User: This site on a DUF2845 domain-containing protein from Marinobacterium stanieri mixes charged arginines with a greasy tryptophan, a methionine and a short helix. How can an antibody Fv satisfy both chemistries?

Target: MRLVTAVSTAILAAAVSLPATAASVRIDNKIISTGKPASELSSLGRRTYSEMGRVCKRPSNSSCSDSRSGWGRIYQFSKDGRSFTAHVYDGTIVYIKENR

Starting Fv: VH: DVQLQESGPSLVKPSQTLSLTCSVTGDSISRTPWSWIRKFPGNRLEYMGYVYDERYKVYNPSLKSRISITRDTSKNQYYLDLNSVTTEDTATYYCANYGLEYWGQGTLVTVSA VL: DIVLTQSPATLSVTPGNSVSLSCRASQSVIDELHWYQQKSHESPRLLIKFASQRESGIPSRFSGSGSGTDFTLSINSVETEDFGMYFCQQGLLNPRTFGGGTKLEIK

Here is the predicted structure of the unmutated complex.
Amino acid sequence: MRLVTAVSTAILAAAVSLPATAASVRIDNKIISTGKPASELSSLGRRTYSEMGRVCKRPSNSSCSDSRSGWGRIYQFSKDGRSFTAHVYDGTIVYIKENR
Amino acid sequence: DVQLQESGPSLVKPSQTLSLTCSVTGDSISRTPWSWIRKFPGNRLEYMGYVYDERYKVYNPSLKSRISITRDTSKNQYYLDLNSVTTEDTATYYCANYGLEYWGQGTLVTVSA
Amino acid sequence: DIVLTQSPATLSVTPGNSVSLSCRASQSVIDELHWYQQKSHESPRLLIKFASQRESGIPSRFSGSGSGTDFTLSINSVETEDFGMYFCQQGLLNPRTFGGGTKLEIK
């Protein structure tokens, strides 16, 4: 029983190599996530900042290697006293967070 | 104070490679990407692509098999090579910075037998 | 690709009158829509960036508005130096694309 439970837990833990969960923010009953079209960023309010720069080509919770980086957009948005940072590559949200 | 100047042949035969040079003064080409754009007869503009370095290049998918954009930072120049041209590639070619704020004067390239 | 449709294709105007030029995107570009002027034998000149932000040195008679898919360039009291081609350009999705242009000509 305990060995089967431990093996099952270890097997599940070892067998669970889940892909990284998409980063997301919640606002106004919506969840805006990496991997979604950049047009969804309009829900974060007014764009207050835009910069061209290096961003990940694919959704990421953190930095990525140079070979997986490309030139994209770094945005900030503001709504109702809240502030958000998003990176966009080729029309796709590749990074998103609420600023604190 | 940034200036861009295109140079290269004004006439290219079909099936040949169109090769252009952009010379940049007033800024270093190593810091940001640099673009090529063309304008067809009839006033249609097409963004062709950009180069930052060998790893960071983006080409218009319509040209991907035929286009190469490269640079030489020691000369502060970047280059367009367009392979296997046809008469449909007749256009005025512009170089520009990544933000499309500064443009060269443009050079007309005619593709004709 | 994002298609930008400009209308009208040609706009004839008497100097001193005001005009509006339309640009419609096939999908939302948020506010990554920029306006260029190109006169005969010249390179394109950036007028308006991010839908509504006038570039430094551009006369105040030029203004831009819109977001999402529908954008407008307005020229109040057109001057003779304003005649030429006007293009919109989206910077959100690769490849970057231009509208087909509006020719502004003297009536």

Reply: Initially, VH packs against target Trp71 and Met52, while VL covers the helix and forms salt bridges to target Arg47 and Arg73. Numbering is sequential along each chain; binder residues carry VH or VL, and all others are the target's. Every structure and binding effect here is computed, not measured.

User: Is VH p.Gly99Asn / VL p.Ile30Leu an improvement or a regression?

Reply: A predicted improvement, making it the current lead. In CDR-H3, VH Gly99 only grazes Met52, whereas asparagine hydrogen-bonds to Arg73. In CDR-L1, leucine keeps isoleucine's helix contacts with Ala38 and Ser39, adding Leu41 and Ser42. Either replacement could be responsible.

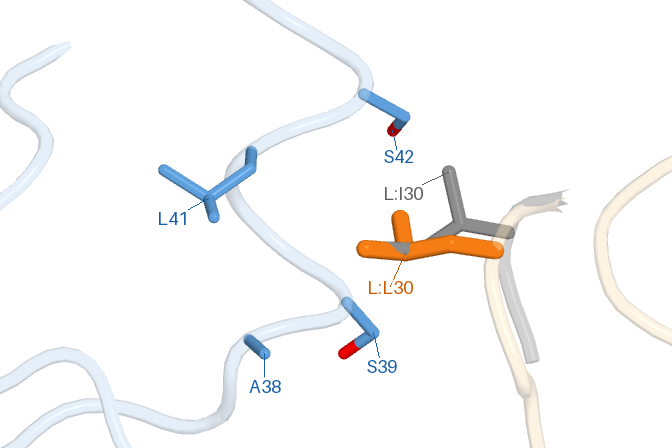
VL p.Ile30Leu beside Ala38, Ser39, Leu41 and Ser42, with the old side chain gray, the new orange and target residues blue. In every panel, a dashed line is a polar contact in that particular model; the discussion ignores those that don't recur across predictions.

User: True or false: VH p.Tyr56Leu in CDR-H2 would cost binding.

Reply: False; it gains predicted binding and is carried forward. Tyrosine hydrogen-bonds to Arg54 and the Asp66 backbone, and packs against Arg54, Ser69 and Trp71. Leucine simply rests against Arg54, Gly70 and Trp71. Perhaps those hydrogen bonds scarcely repay the cost of displacing water.

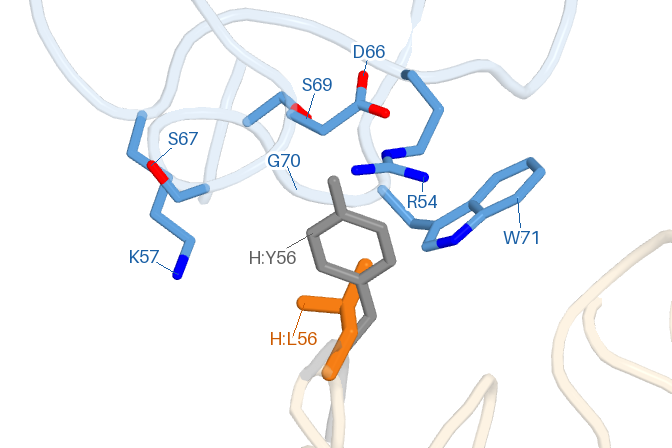
VH p.Tyr56Leu near Arg54, Asp66, Ser69, Gly70 and Trp71.

User: Is binding preserved with VL p.Phe50Tyr in CDR-L2?

Reply: No, it's predicted to fall. The ring stays against Ser50 but trades Arg73 for Arg47. The added hydroxyl finds no target hydrogen bond, which may explain the penalty.

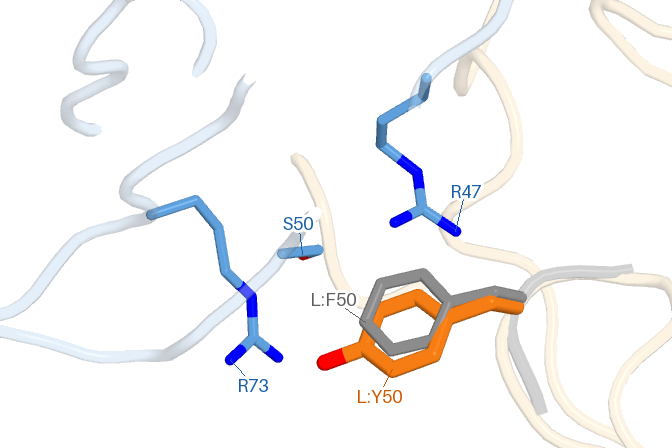
VL p.Phe50Tyr near Arg47, Ser50 and Arg73.

User: Does VL p.Asp31Leu in CDR-L1 improve on the current lead?

Reply: It is a large predicted regression. Leucine still touches Arg47 but cannot form aspartate's salt bridge. New VH contacts with Trp71 and Met52 don't compensate, suggesting that charge pairing matters here.

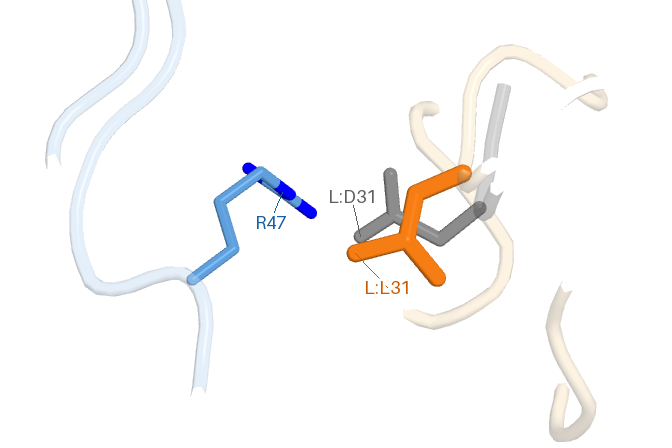
VL p.Asp31Leu beside Arg47.

User: True or false: VL p.Phe50Gly would cost binding.

Reply: False; modelled binding is retained, and the lead stands. Packing against Ser50 and Arg73 disappears, while VL Glu32 gains a salt bridge to Arg47. The ring seems dispensable, possibly because that pairing offsets its loss.

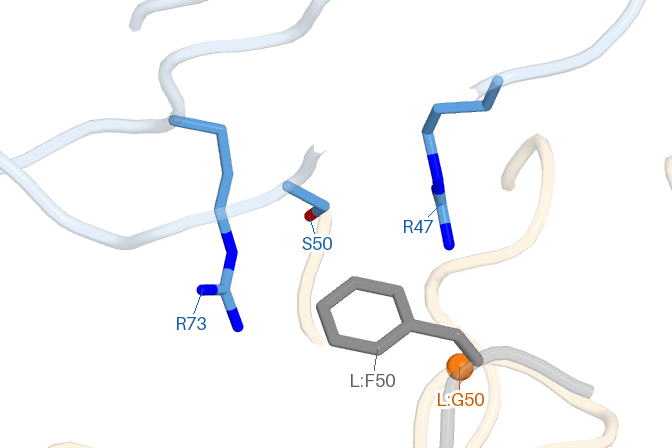
VL p.Phe50Gly near Arg47, Ser50 and Arg73.

User: Does binding survive VL p.Leu30Thr?

Reply: It's reduced in the prediction. Threonine touches Ala38 and Ser39 but misses Leu41, and neighbouring VL Asp31 and VL Glu32 lose packing against Arg47 and Tyr75. A longer nonpolar side chain probably seats this loop better.

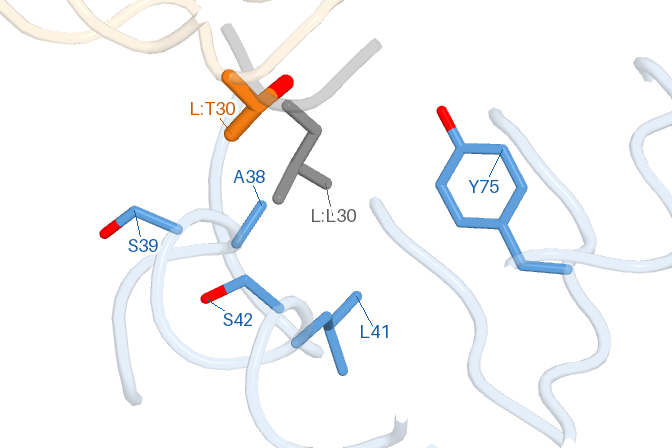
VL p.Leu30Thr near Ala38, Ser39, Leu41 and Tyr75.

User: Is VL p.Leu93Arg in CDR-L3 an improvement or a regression?

Reply: Neither; it is predicted to perform on par and isn't kept. Both residues lie against Asp90. Arginine adds a hydrogen bond to its backbone but no salt bridge, so the charge apparently buys little.

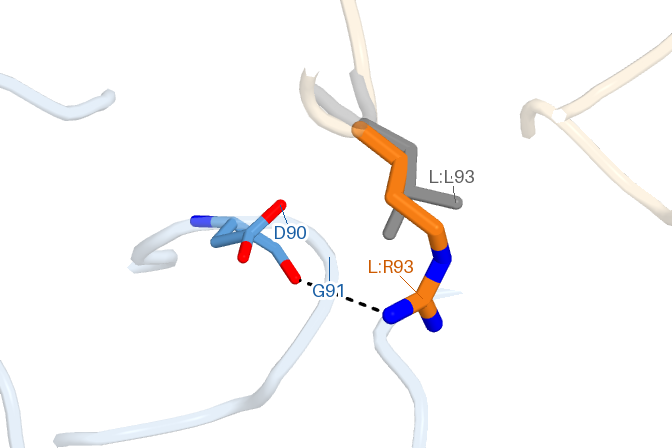
VL p.Leu93Arg beside Asp90 and Gly91.

User: True or false: VH p.Tyr50Glu in CDR-H2 would cost binding.

Reply: True, predicted binding drops. Tyrosine only brushes Trp71, and glutamate makes no lasting target contact. So little changes directly that the cause is unclear; the ring may support neighbouring loops.

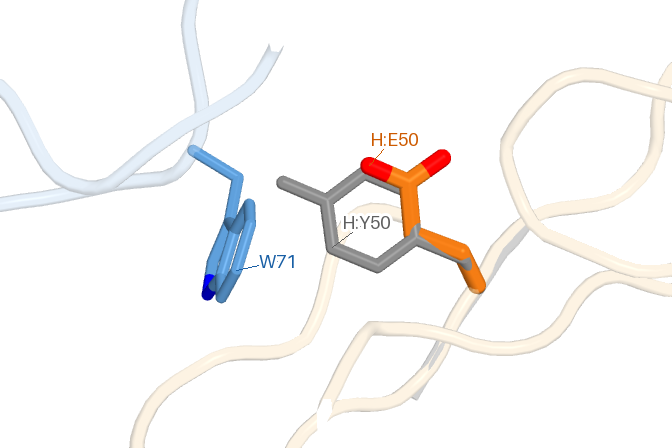
VH p.Tyr50Glu near Trp71.

User: Is binding preserved with VH p.Thr32Gly in CDR-H1?

Reply: No, it's expected to weaken. Threonine packs against Met52, whereas glycine merely skims Trp71, and VH Leu56 loses Arg54. Lost packing or a floppier loop could be responsible.

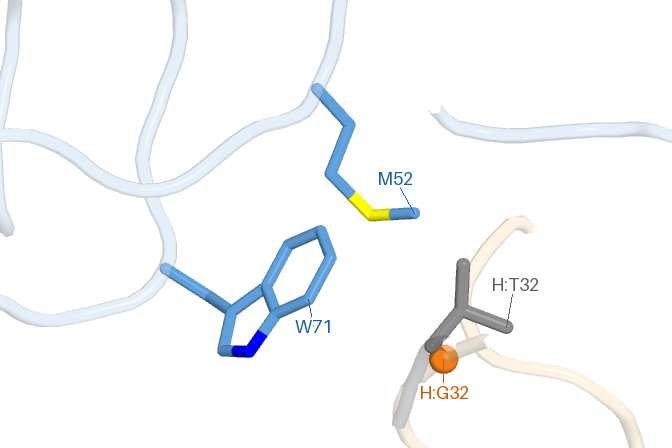
VH p.Thr32Gly near Met52 and Trp71.

User: Is VH p.Asn99Phe a step forward or back?

Reply: A large step back in the prediction. Phenylalanine trades the Arg73 hydrogen bond for packing against Met52, which VH Thr32 stops touching. VL Arg96 also comes close to the like-charged Arg73. The ring may crowd this spot.

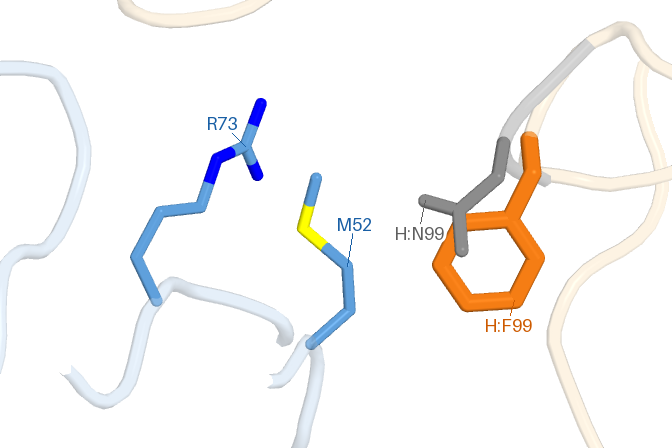
VH p.Asn99Phe near Met52 and Arg73.

User: True or false: VL p.Pro95Val in CDR-L3 would cost binding.

Reply: False; predicted binding improves, and this mutant becomes the current lead. Neither residue holds a target contact. Elsewhere, VH Tyr98 gains a hydrogen bond to the Trp71 backbone, VL Ser28 meets Ser39 and VL Leu92 packs against Gly91, while VH Leu56 leaves Gly70 and Trp71. Removing proline's constraint may let the interface resettle, though some of these shifts also occur in poorer mutants.

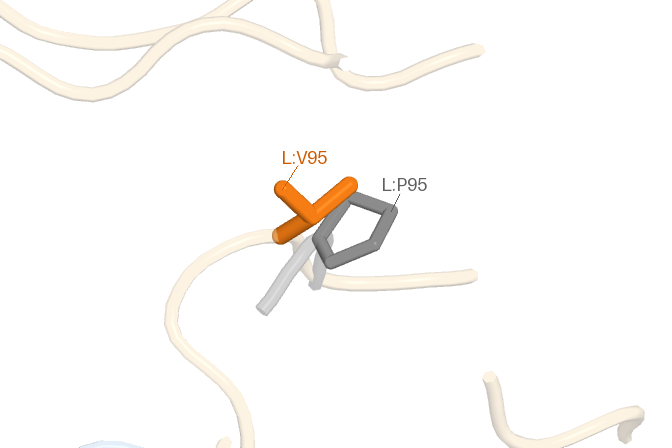
VL p.Pro95Val, with no target residue close enough to draw.

User: Is binding preserved with VH p.Asn99Pro?

Reply: Yes, essentially preserved in the model, so the lead stands. Like phenylalanine, proline gives up the Arg73 hydrogen bond and touches Met52. That bond therefore looks optional, and bulk better explains phenylalanine's penalty.

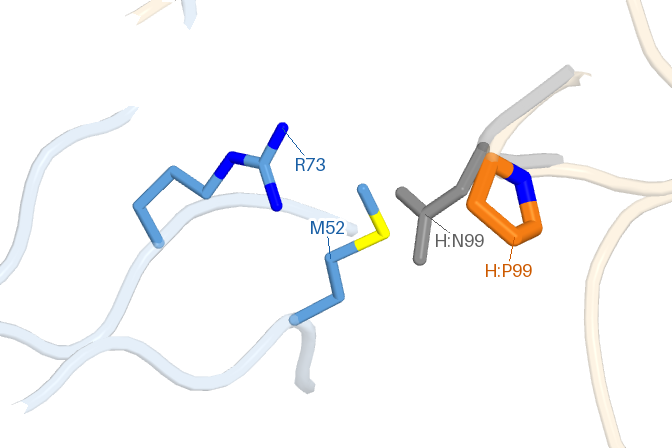
VH p.Asn99Pro near Met52 and Arg73.

User: Is VL p.Ser28Ile in CDR-L1 an improvement or a regression?

Reply: Neither; the predictions are level, and serine stays. Both residues touch Ser39, a small polar partner that probably offers isoleucine little to bury.

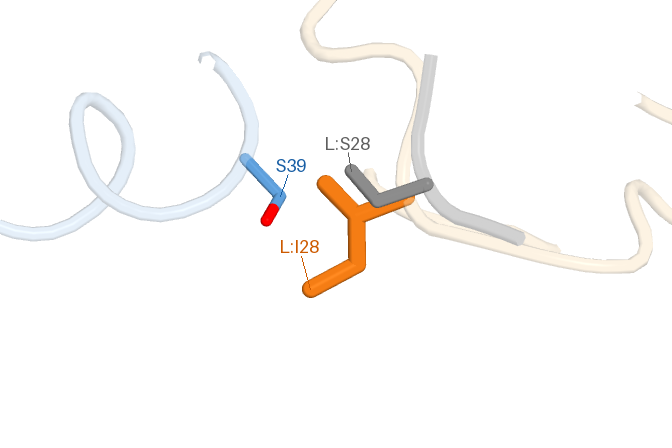
VL p.Ser28Ile beside Ser39.

User: True or false: VH p.Tyr98Trp / VL p.Leu30Lys would cost binding.

Reply: True, predicted binding falls sharply. In CDR-H3, tryptophan keeps Met52 and Trp71 and reaches Arg73, but loses the hydrogen bond to the Trp71 backbone. Lysine keeps the helix contacts and reaches Phe77, bringing charge into nonpolar surroundings, while nearby VL packing loosens. Either replacement could do the damage.

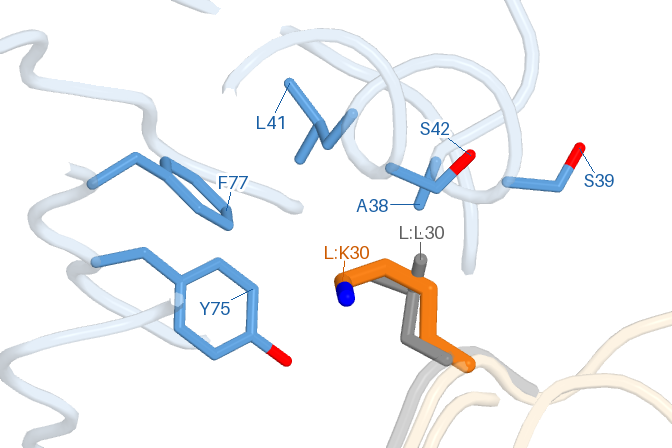
VL p.Leu30Lys near Ala38, Ser39, Leu41 and Phe77.

User: Is binding preserved with VL p.Phe50Gly / p.Leu92Phe?

Reply: Yes, it is predicted to be about the same, and neither is kept. Glycine leaves Ser50, and VL Glu32 again pairs with Arg47. In CDR-L3, phenylalanine keeps leucine's packing against Ala38 and Gly91 but loses the backbone hydrogen bond to Gly91. Gains and losses may cancel.

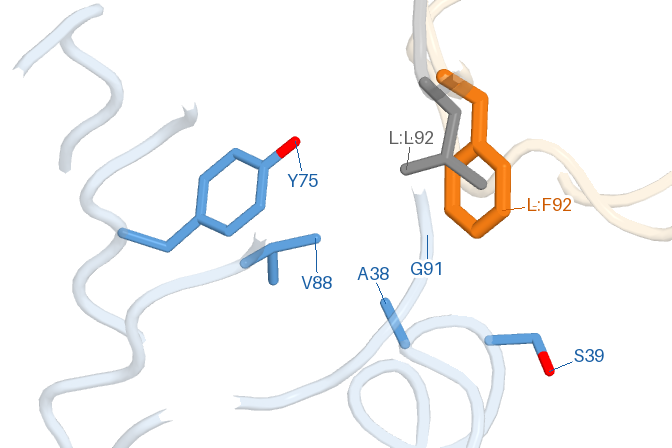
VL p.Leu92Phe near Ala38, Tyr75, Val88 and Gly91.

User: Does VL p.Leu92Met move binding up or down?

Reply: Neither, by prediction, so leucine stays. Methionine reproduces both the packing and the backbone hydrogen bond, as suits a similarly sized nonpolar side chain.

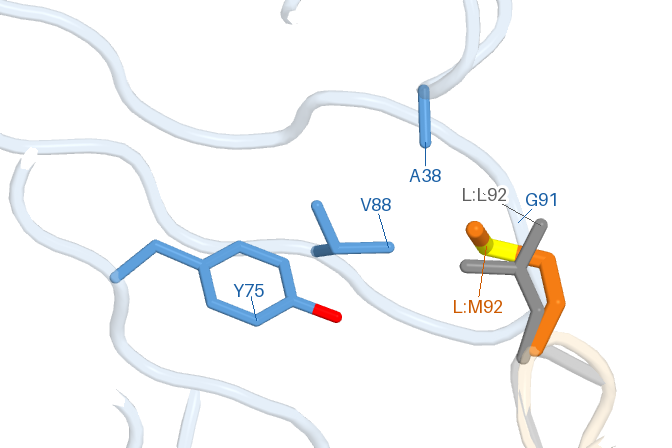
VL p.Leu92Met near Ala38, Tyr75, Val88 and Gly91.

User: True or false: VH p.Thr32Ala would cost binding.

Reply: False; computed binding is retained, without gain. Threonine packs against Met52 and Trp71 in the current lead, while alanine hardly reaches them. Glycine's penalty may therefore reflect flexibility more than lost packing.

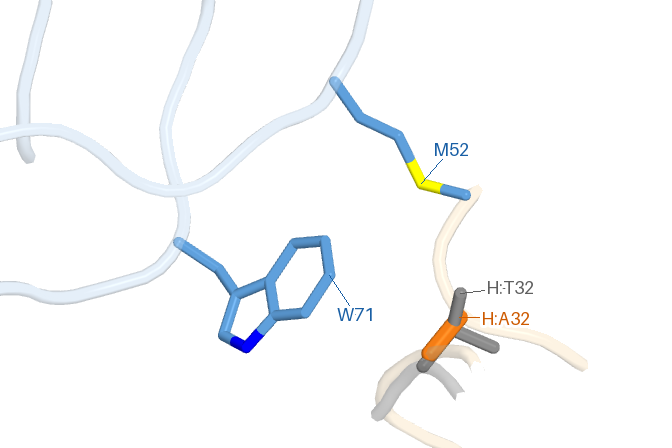
VH p.Thr32Ala near Met52 and Trp71.

User: Which design comes out best?

Reply: The one carrying VH p.Tyr56Leu / p.Gly99Asn and VL p.Ile30Leu / p.Pro95Val. It is predicted to bind far better than the start, with a confidently modelled interface.

Its sequence: VH: DVQLQESGPSLVKPSQTLSLTCSVTGDSISRTPWSWIRKFPGNRLEYMGYVYDERLKVYNPSLKSRISITRDTSKNQYYLDLNSVTTEDTATYYCANYNLEYWGQGTLVTVSA VL: DIVLTQSPATLSVTPGNSVSLSCRASQSVLDELHWYQQKSHESPRLLIKFASQRESGIPSRFSGSGSGTDFTLSINSVETEDFGMYFCQQGLLNVRTFGGGTKLEIK

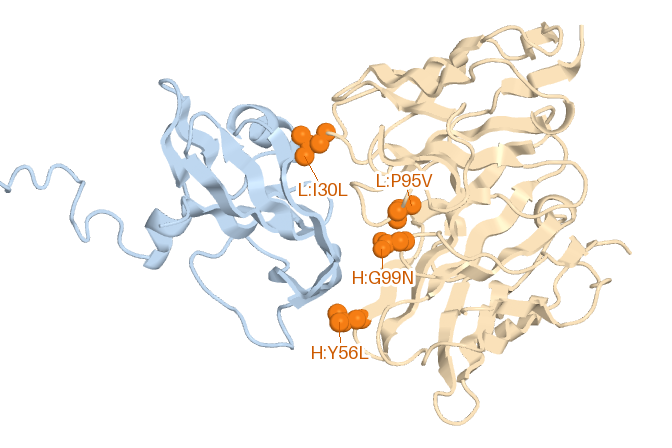
The final complex, with the target pale blue, the binder pale orange and side chains changed from the start as orange spheres.

User: What does this target want from a binder?

Reply: The predictions favor carboxylates facing its arginines: VL Asp31 at Arg47, and VL Glu32 at Arg73 and Tyr75, though only the former is tested. They favor leucine at VL 30 against the helix, leucine at VH 56 against Arg54, and valine over proline at VL 95.

VH Pro33, VH Tyr52 and VH Tyr98 cover Trp71, while VL Leu92 and VL Asn94 hold the Tyr89 to Gly91 stretch. VH 32 and VH 99 suit compact side chains, and VL 28, 92 and 93 tolerate some variation.

The predictions disfavor losing the VL 31 charge, a bulky ring at VH 99, glycine at VH 32, glutamate at VH 50, tyrosine at VL 50, threonine at VL 30, and VH Trp98 combined with VL Lys30.